# Mutating a helical minibinder against UPF0235 protein A3A66_00405

The surface this minibinder covers is a set of β-strands and adjoining loops, where leucine, valine and isoleucine side chains lie among lysines, an arginine and other polar groups. It belongs to UPF0235 protein A3A66_00405, from an unclassified member of the Microgenomates group.

Target sequence: MKKYLVQAWPNARANHIKEVSANVLKVKIAAPPIEGQADRELVRQLAKYFKVHRNEVTILKGMSARLKIVGIGGDE

Starting binder, 82 residues: SYPRQFRIYYRRFRRLIARYPDLDPQIRQQLLNFANVLFREFQEIVNTTYDLDPLREVADDIRQLLDLLRSLVADHDAAQNQ

Modelled complex:
């Protein structure tokens, strides 16, 4: 499992992911920060970015916070 | 002021993370990497434009980073008490 520090910005016009340092990502999320909607969309976008299934993306710390630790499961 | 807030939060972050060398090494390094990015951004702003909006943003970011570290430290300390 590889771990990433993720800073998420909800309510963006479009989804966007940028790596700003080794394993540090800034992510714009086109979803509101309501009832876990932004977190679910973040998981979806990270799964797409890393080309893994959503069940391999885990928010390890910072559920509903802007700054999170995310685990990416699998061999890569 | 935002520059003063940044310096206070950054210093607190550095002092706290130094006390926990046995945090998960991946996470610990990522926290340090982001702090270094924020410090470079802060230095660039104060050495060039002194623009208040970017200063507020980097001060907020280092505060968020410190809050996350405090949460990880709390988890670490709780695990050692079990």
């Amino acid at each position: 499992m590889k771990k990433y520090l993720v800073q998420a910005w909800p309510n963006a016009r479009a989804n966007h992911i940028k790596e700003v340092s080794a394993n540090v990502l800034k992510v714009k999320i086109a979803a509101p920060p309501i009832e876990g909607q932004a977190d679910r969309e973040l998981v979806r976008q990270l799964a797409k970015y890393f080309k893994v299934h959503r069940n391999e993306v885990t928010i390890l710390k910072g559920m509903s916070a802007r700054l999170k630790i995310v685990g990416i499961g699998g061999d890569e | 002021s935002y520059p003063r807030q940044f310096r206070i939060y950054y210093r607190r972050f550095r002092r706290l993370i130094a006390r926990y060398p046995d945090l998960d090494p991946q996470i610990r390094q990522q926290l340090l990497n982001f702090a270094n990015v924020l410090f470079r951004e802060f230095q660039e702003i104060v050495n060039t434009t002194y623009d208040l909006d970017p200063l507020r943003e980097v001060a907020d970011d280092i505060r968020q980073l410190l809050d996350l570290l405090r949460s990880l430290v709390a988890d670490h300390d709780a695990a050692q008490n079990q």

Binder helices 2 and 3 lie across the target's hydrophobic L5, V24, L67 and I69, while binder aspartates pair with target K3 and K61. All structures and binding effects described here are computed predictions, not experimental measurements.

Each round makes one mutation in the baseline, the best design so far. Mutated residues always belong to the binder.

## Round 1: Q43E

Q43, on helix 2, has no lasting contact with the target. With glutamate here, predicted binding is essentially unchanged. E43 finds no steady partner either, so the added charge probably lies too far away to matter.

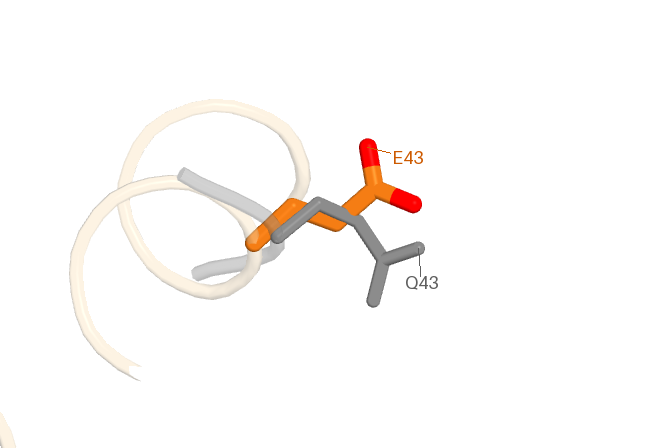
Q43E, with the old side chain gray and the new one orange; target residues, blue in close-ups, are too distant to appear here. Only one of the repeated predictions is pictured each time, with dashes for its possible hydrogen bonds; the text follows the consensus of the predictions, so the two can differ.

## Round 2: V37T

V37, on helix 2, grazes target V20 and S21. Predicted affinity decreases with threonine. T37 brushes only S21, binder F34 leaves target K26, and binder Q30 loses its hydrogen bond to the backbone of target L5. Threonine resembles valine in size, so its polarity may be the problem.

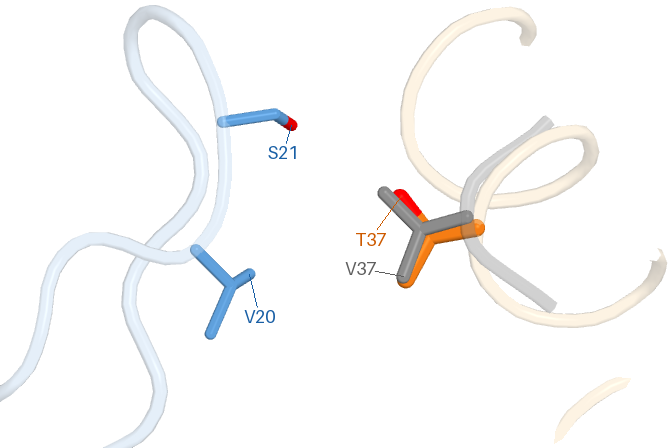
V37T beside target V20 and S21.

## Round 3: D75E

D75, on helix 3, forms a salt bridge with target K61. Lengthening it to glutamate is predicted to be tolerated, with no clear gain, so the baseline stays. E75 keeps the bridge and also rests against the lysine, whose flexibility probably accommodates either acid.

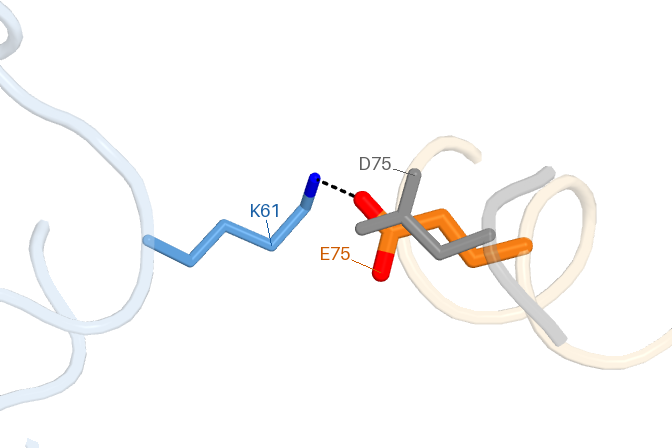
D75E with target K61.

## Round 4: D75W

Tryptophan now replaces the same partner of target K61. The modelled interaction gets much weaker. W75 only skims the lysine, and binder Q30 loses its bond to target L5. The likely cost is the salt bridge, which a bulky neutral ring cannot supply.

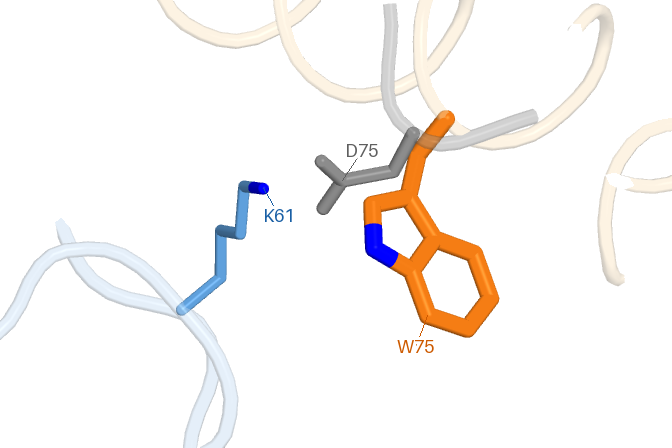
D75W with target K61.

## Round 5: F34K

F34, on helix 2, nestles among target L5, V24, K26 and L67. Lysine here is predicted to be severely damaging. K34 hydrogen-bonds to target Q7 but gives up all of the ring's packing, and binder Q30 rearranges its contacts. Putting a charge against hydrophobic side chains is probably costly, since they cannot replace the water it sheds.

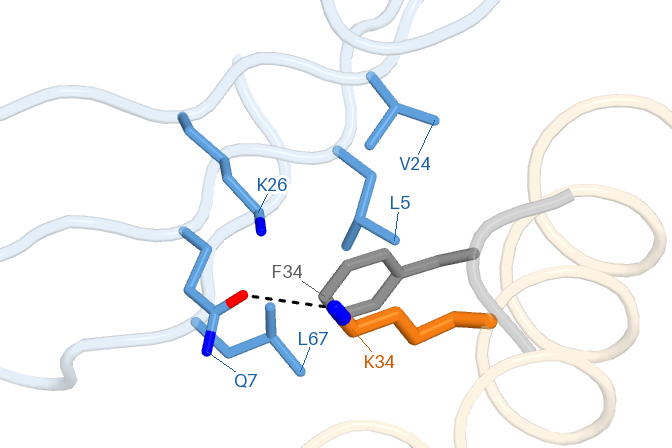
F34K among target L5, Q7, V24, K26 and L67.

## Round 6: D75Y

The aspartate paired with target K61 becomes tyrosine. Predicted binding is far weaker. Y75 hardly reaches the lysine, and binder S71 loses its hydrogen bond to it as well. Taken with glutamate and tryptophan, this suggests that the position needs a negative charge and gains nothing from a ring.

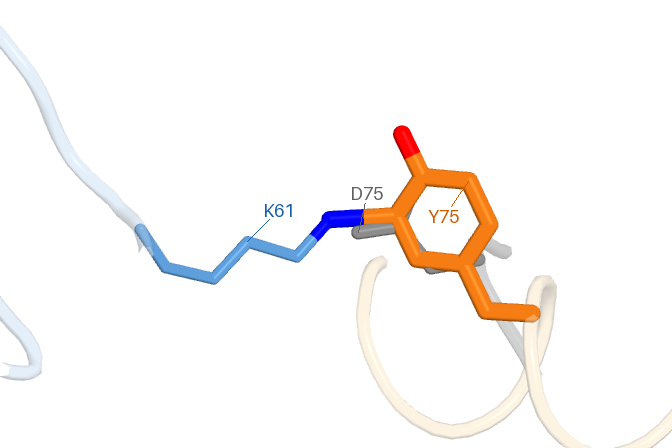
D75Y with target K61.

## Round 7: F34R

Arginine takes the place of the ring lying against target L5, V24, K26 and L67. Predicted affinity decreases, though less than with lysine. R34 keeps contact with L5 but brings its positive charge near K26, while binder Q64 gains a hydrogen bond to target Q7. Lost hydrophobic packing plausibly explains both substitutions, with arginine preserving a little more.

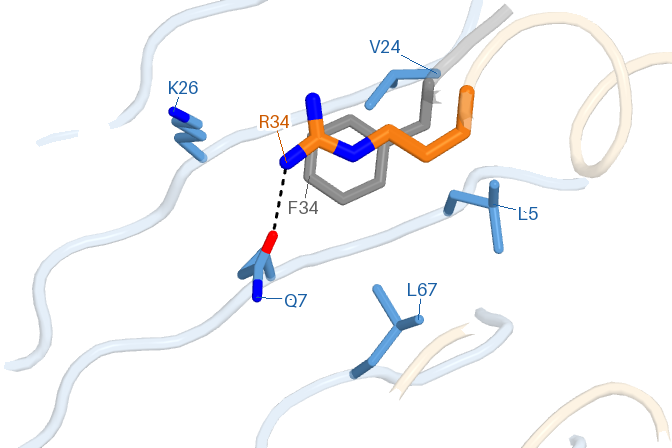
F34R among target L5, Q7, V24, K26 and L67.

## Round 8: Q64G

Q64, on helix 3, leans on target L67. Glycine is predicted to be tolerated, leaving the baseline as it is. G64 scarcely meets L67, while binder D61 gains a salt bridge with target R66. Either the glutamine contributes little or the new bridge offsets its loss.

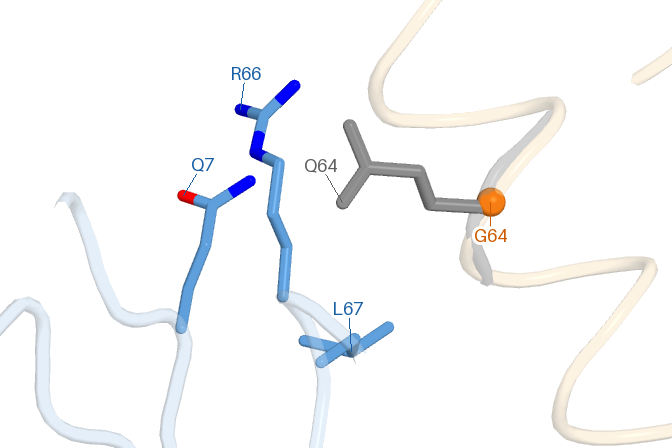
Q64G near target Q7, R66 and L67.

## Round 9: S71Y

S71, on helix 3, hydrogen-bonds to target K61. With tyrosine, the modelled interaction gets weaker. Y71 lies against the lysine without that bond, suggesting that a short polar side chain suits the charged tip better than a ring does.

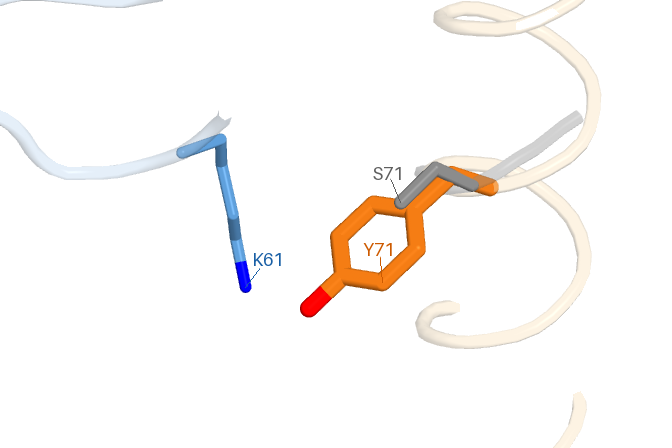
S71Y with target K61.

## Round 10: I27T

I27, on helix 2, sits against target K3 and I69. Threonine is predicted to be damaging. T27 makes only glancing contact with both, although binder F34 gains contact with target Q7. The smaller, more polar residue probably covers I69 and the lysine's hydrocarbon stem less well.

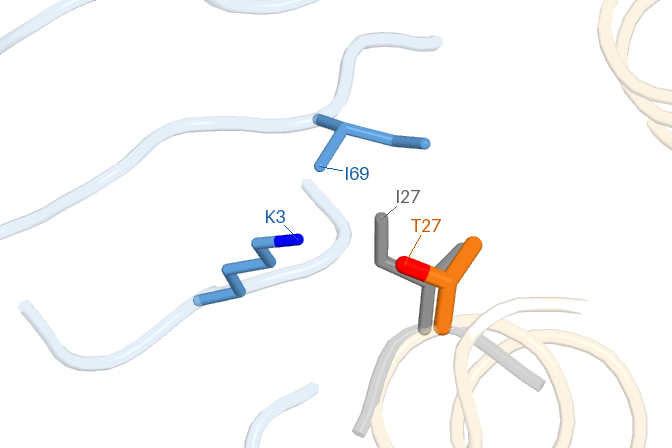
I27T beside target K3 and I69.

## Round 11: D61Y

D61, on helix 3, hydrogen-bonds to target Q7. Predicted binding is weaker with tyrosine. Yet Y61 bonds to target Q7 and R66 and presses against both, as well as W9, while binder F34 trades target K26 for Q7. These richer contacts do not explain the result, though crowding is possible.

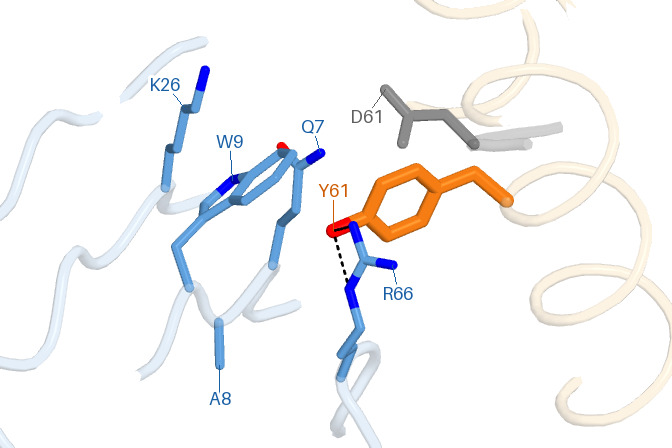
D61Y among target Q7, A8, W9, K26 and R66.

## Round 12: L65F

L65, on helix 3, meets target L67. Predicted affinity decreases sharply with phenylalanine. F65 reaches both L5 and L67 on the target, and binder Q30 loses its bond to L5. The chemistry remains hydrophobic, so shape is the likelier cause: a rigid ring may not fit where leucine does.

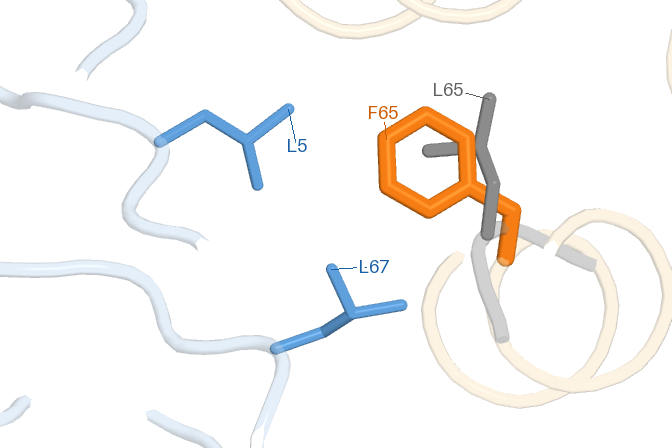
L65F against target L5 and L67.

## Round 13: Q26L

Q26, on helix 2, lies along target K3 and hydrogen-bonds to its backbone. The modelled interaction gets weaker with leucine. L26 keeps only a faint contact with K3, and binder Q30 loses its hold on target Y4 and L5. Leucine's side chain cannot hydrogen-bond, which probably loosens this end of the helix.

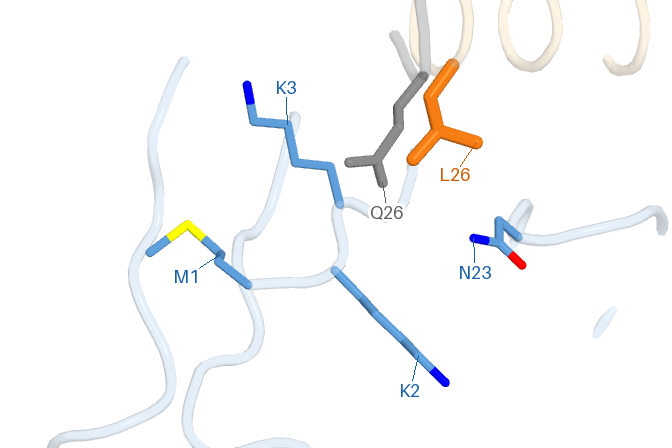
Q26L near target M1, K2, K3 and N23.

## Round 14: L72I

L72, on helix 3, just brushes target K61. Isoleucine leaves predicted affinity about the same and is not kept. I72 lightly touches target K61 and I69, apparently an equivalent fit. Binder Q30 loses its bond to target L5 here too, so that loss alone is unlikely to explain earlier setbacks.

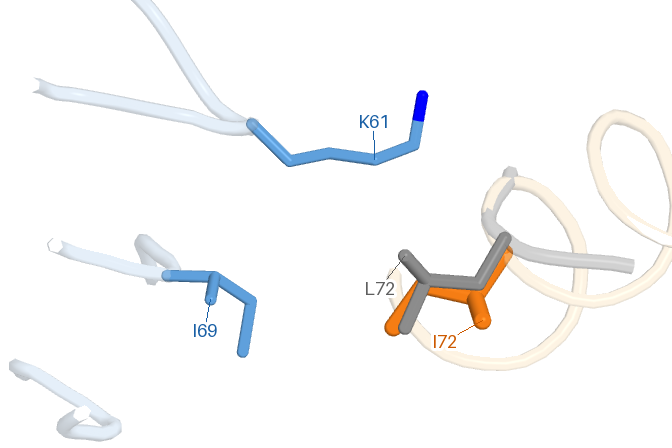
L72I near target K61 and I69.

## Round 15: D61S

Serine replaces the aspartate that hydrogen-bonds to target Q7. Predicted binding is stronger, and D61S joins the baseline. S61 keeps the bond, binder F34 and Q64 also engage Q7, and binder E57 bonds to target W9, although Q30 loses its bond to target L5. Unlike tyrosine, a small neutral residue may leave its neighbours room to settle against the target.

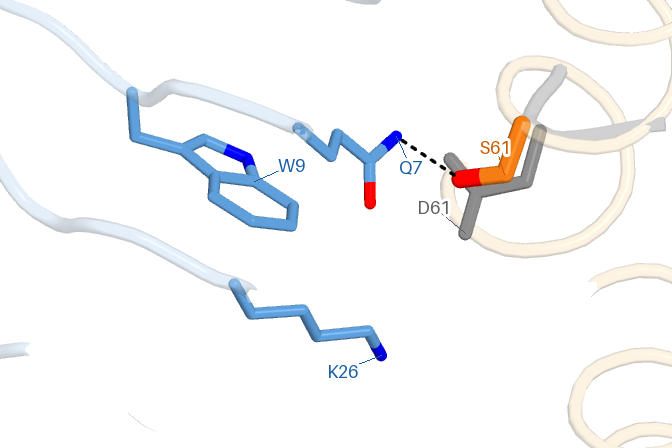
D61S near target Q7, W9 and K26.

## Round 16: L65Y

In the new baseline, L65 still rests on target L67. Tyrosine is predicted to be highly damaging. Y65 keeps that contact and hydrogen-bonds to target Q7, but binder Q64 and N33 lose their bonds to target Q7 and A22, respectively. As with phenylalanine, an aromatic ring seems too bulky here.

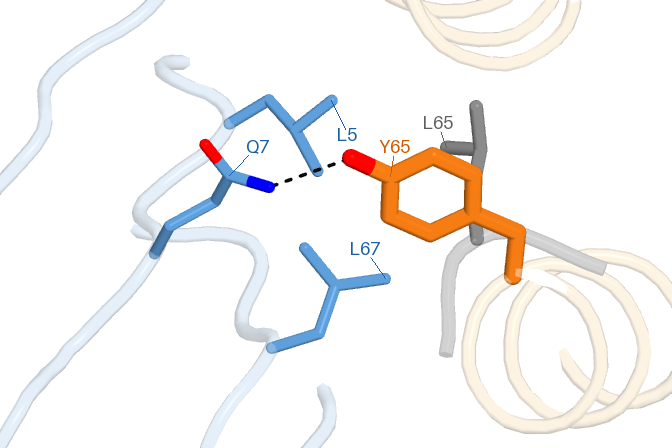
L65Y with target L5, Q7 and L67.

## Round 17: L31W

L31, on helix 2, touches target L5. With tryptophan, predicted affinity decreases. W31 spans target L5 and I69, and binder Q30 gains backbone bonds, but binder I27, N33 and F34 lose contact with target I69, A22 and Q7, respectively. The large ring may win its place by displacing its neighbours.

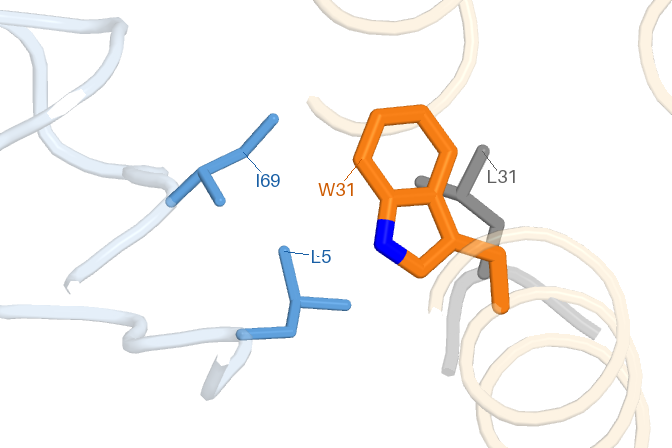
L31W against target L5 and I69.

## Round 18: E57W

E57, on helix 3, rests against target W9, hydrogen-bonds to it and forms a salt bridge with target R66. Predicted binding is weaker with tryptophan. W57 lies against target Q7, W9 and R66 without either polar link, and binder Q64 loses its bond to Q7. Extra packing apparently does not repay those losses.

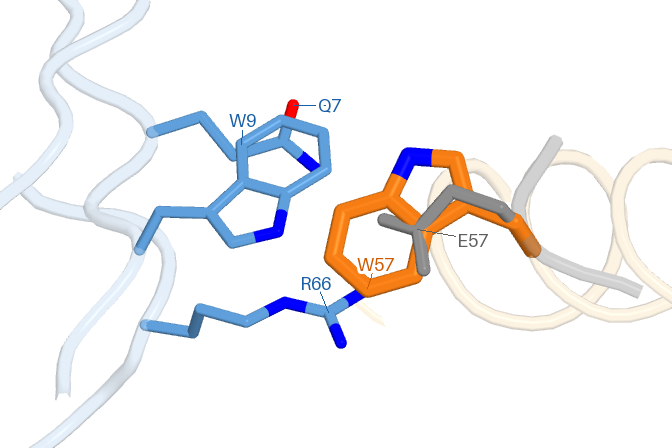
E57W with target Q7, W9 and R66.

## Round 19: Q30I

Q30, on helix 2, hydrogen-bonds to the backbone of target K3 and touches target Y4 and N23. Isoleucine is predicted to be advantageous, and Q30I is carried forward. I30 gives up the bond but fits against target K3, Y4, L5 and N23. Binder Q26 gains a bond to the backbone of target M1, while binder E57 and Q64 lose theirs to target W9 and Q7. Broader nonpolar contact along the strand probably outweighs the lost bonds.

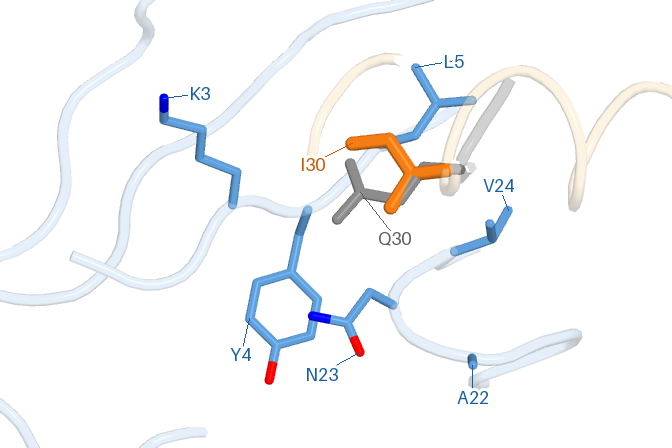
Q30I among target K3, Y4, L5, A22, N23 and V24.

## The design with D61S and Q30I

The best design overall carries D61S and Q30I, and its predicted binding is far stronger than that of the starting binder. The modelled interface has high confidence.

Final sequence: SYPRQFRIYYRRFRRLIARYPDLDPQIRQILLNFANVLFREFQEIVNTTYDLDPLREVADSIRQLLDLLRSLVADHDAAQNQ

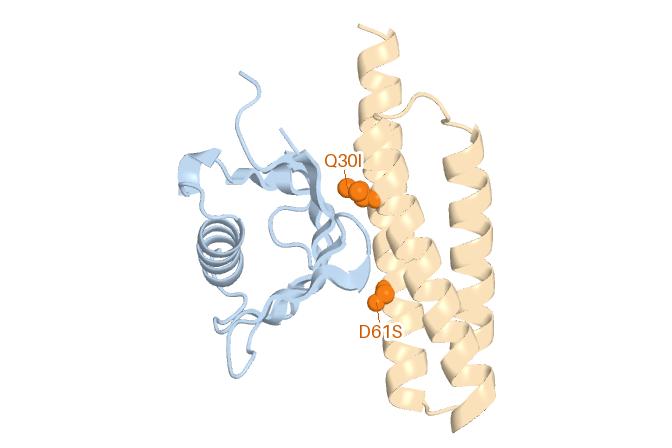
The final complex, with the target pale blue, the binder pale orange and the side chains of Q30I and D61S as orange spheres.

## What this target wants from a binder

The predictions favor a closely fitted hydrophobic centre. Binder I27, I30, L31 and F34 on helix 2, with L65 and L68 on helix 3, cover target L5, V24, L67 and I69 and extend to K3 and Y4. Of the residues tried, phenylalanine does best at binder position 34, isoleucine at 27 and 30, leucine at 31 and 65, and valine at nearby 37.

Around that centre, they favor polar groups matched to specific partners: an acid at binder position 75 and serine at 71 for target K61, glutamate at 57 for target R66, a small serine at 61 for target Q7, and glutamine at 26 for the target backbone at M1 and K3. The final model also pairs binder D24 and E41 with target K3 and K26, though no round tests those bridges.

The predictions argue against positive charge at binder position 34, threonine at 27 or 37, leucine at 26, and aromatic rings at 31, 57, 61, 71 and especially 65 and 75. Positions 43, 64 and 72 tolerate the substitutions tried. Several rings add contacts yet lower predicted affinity, so on this surface fit appears to matter more than size.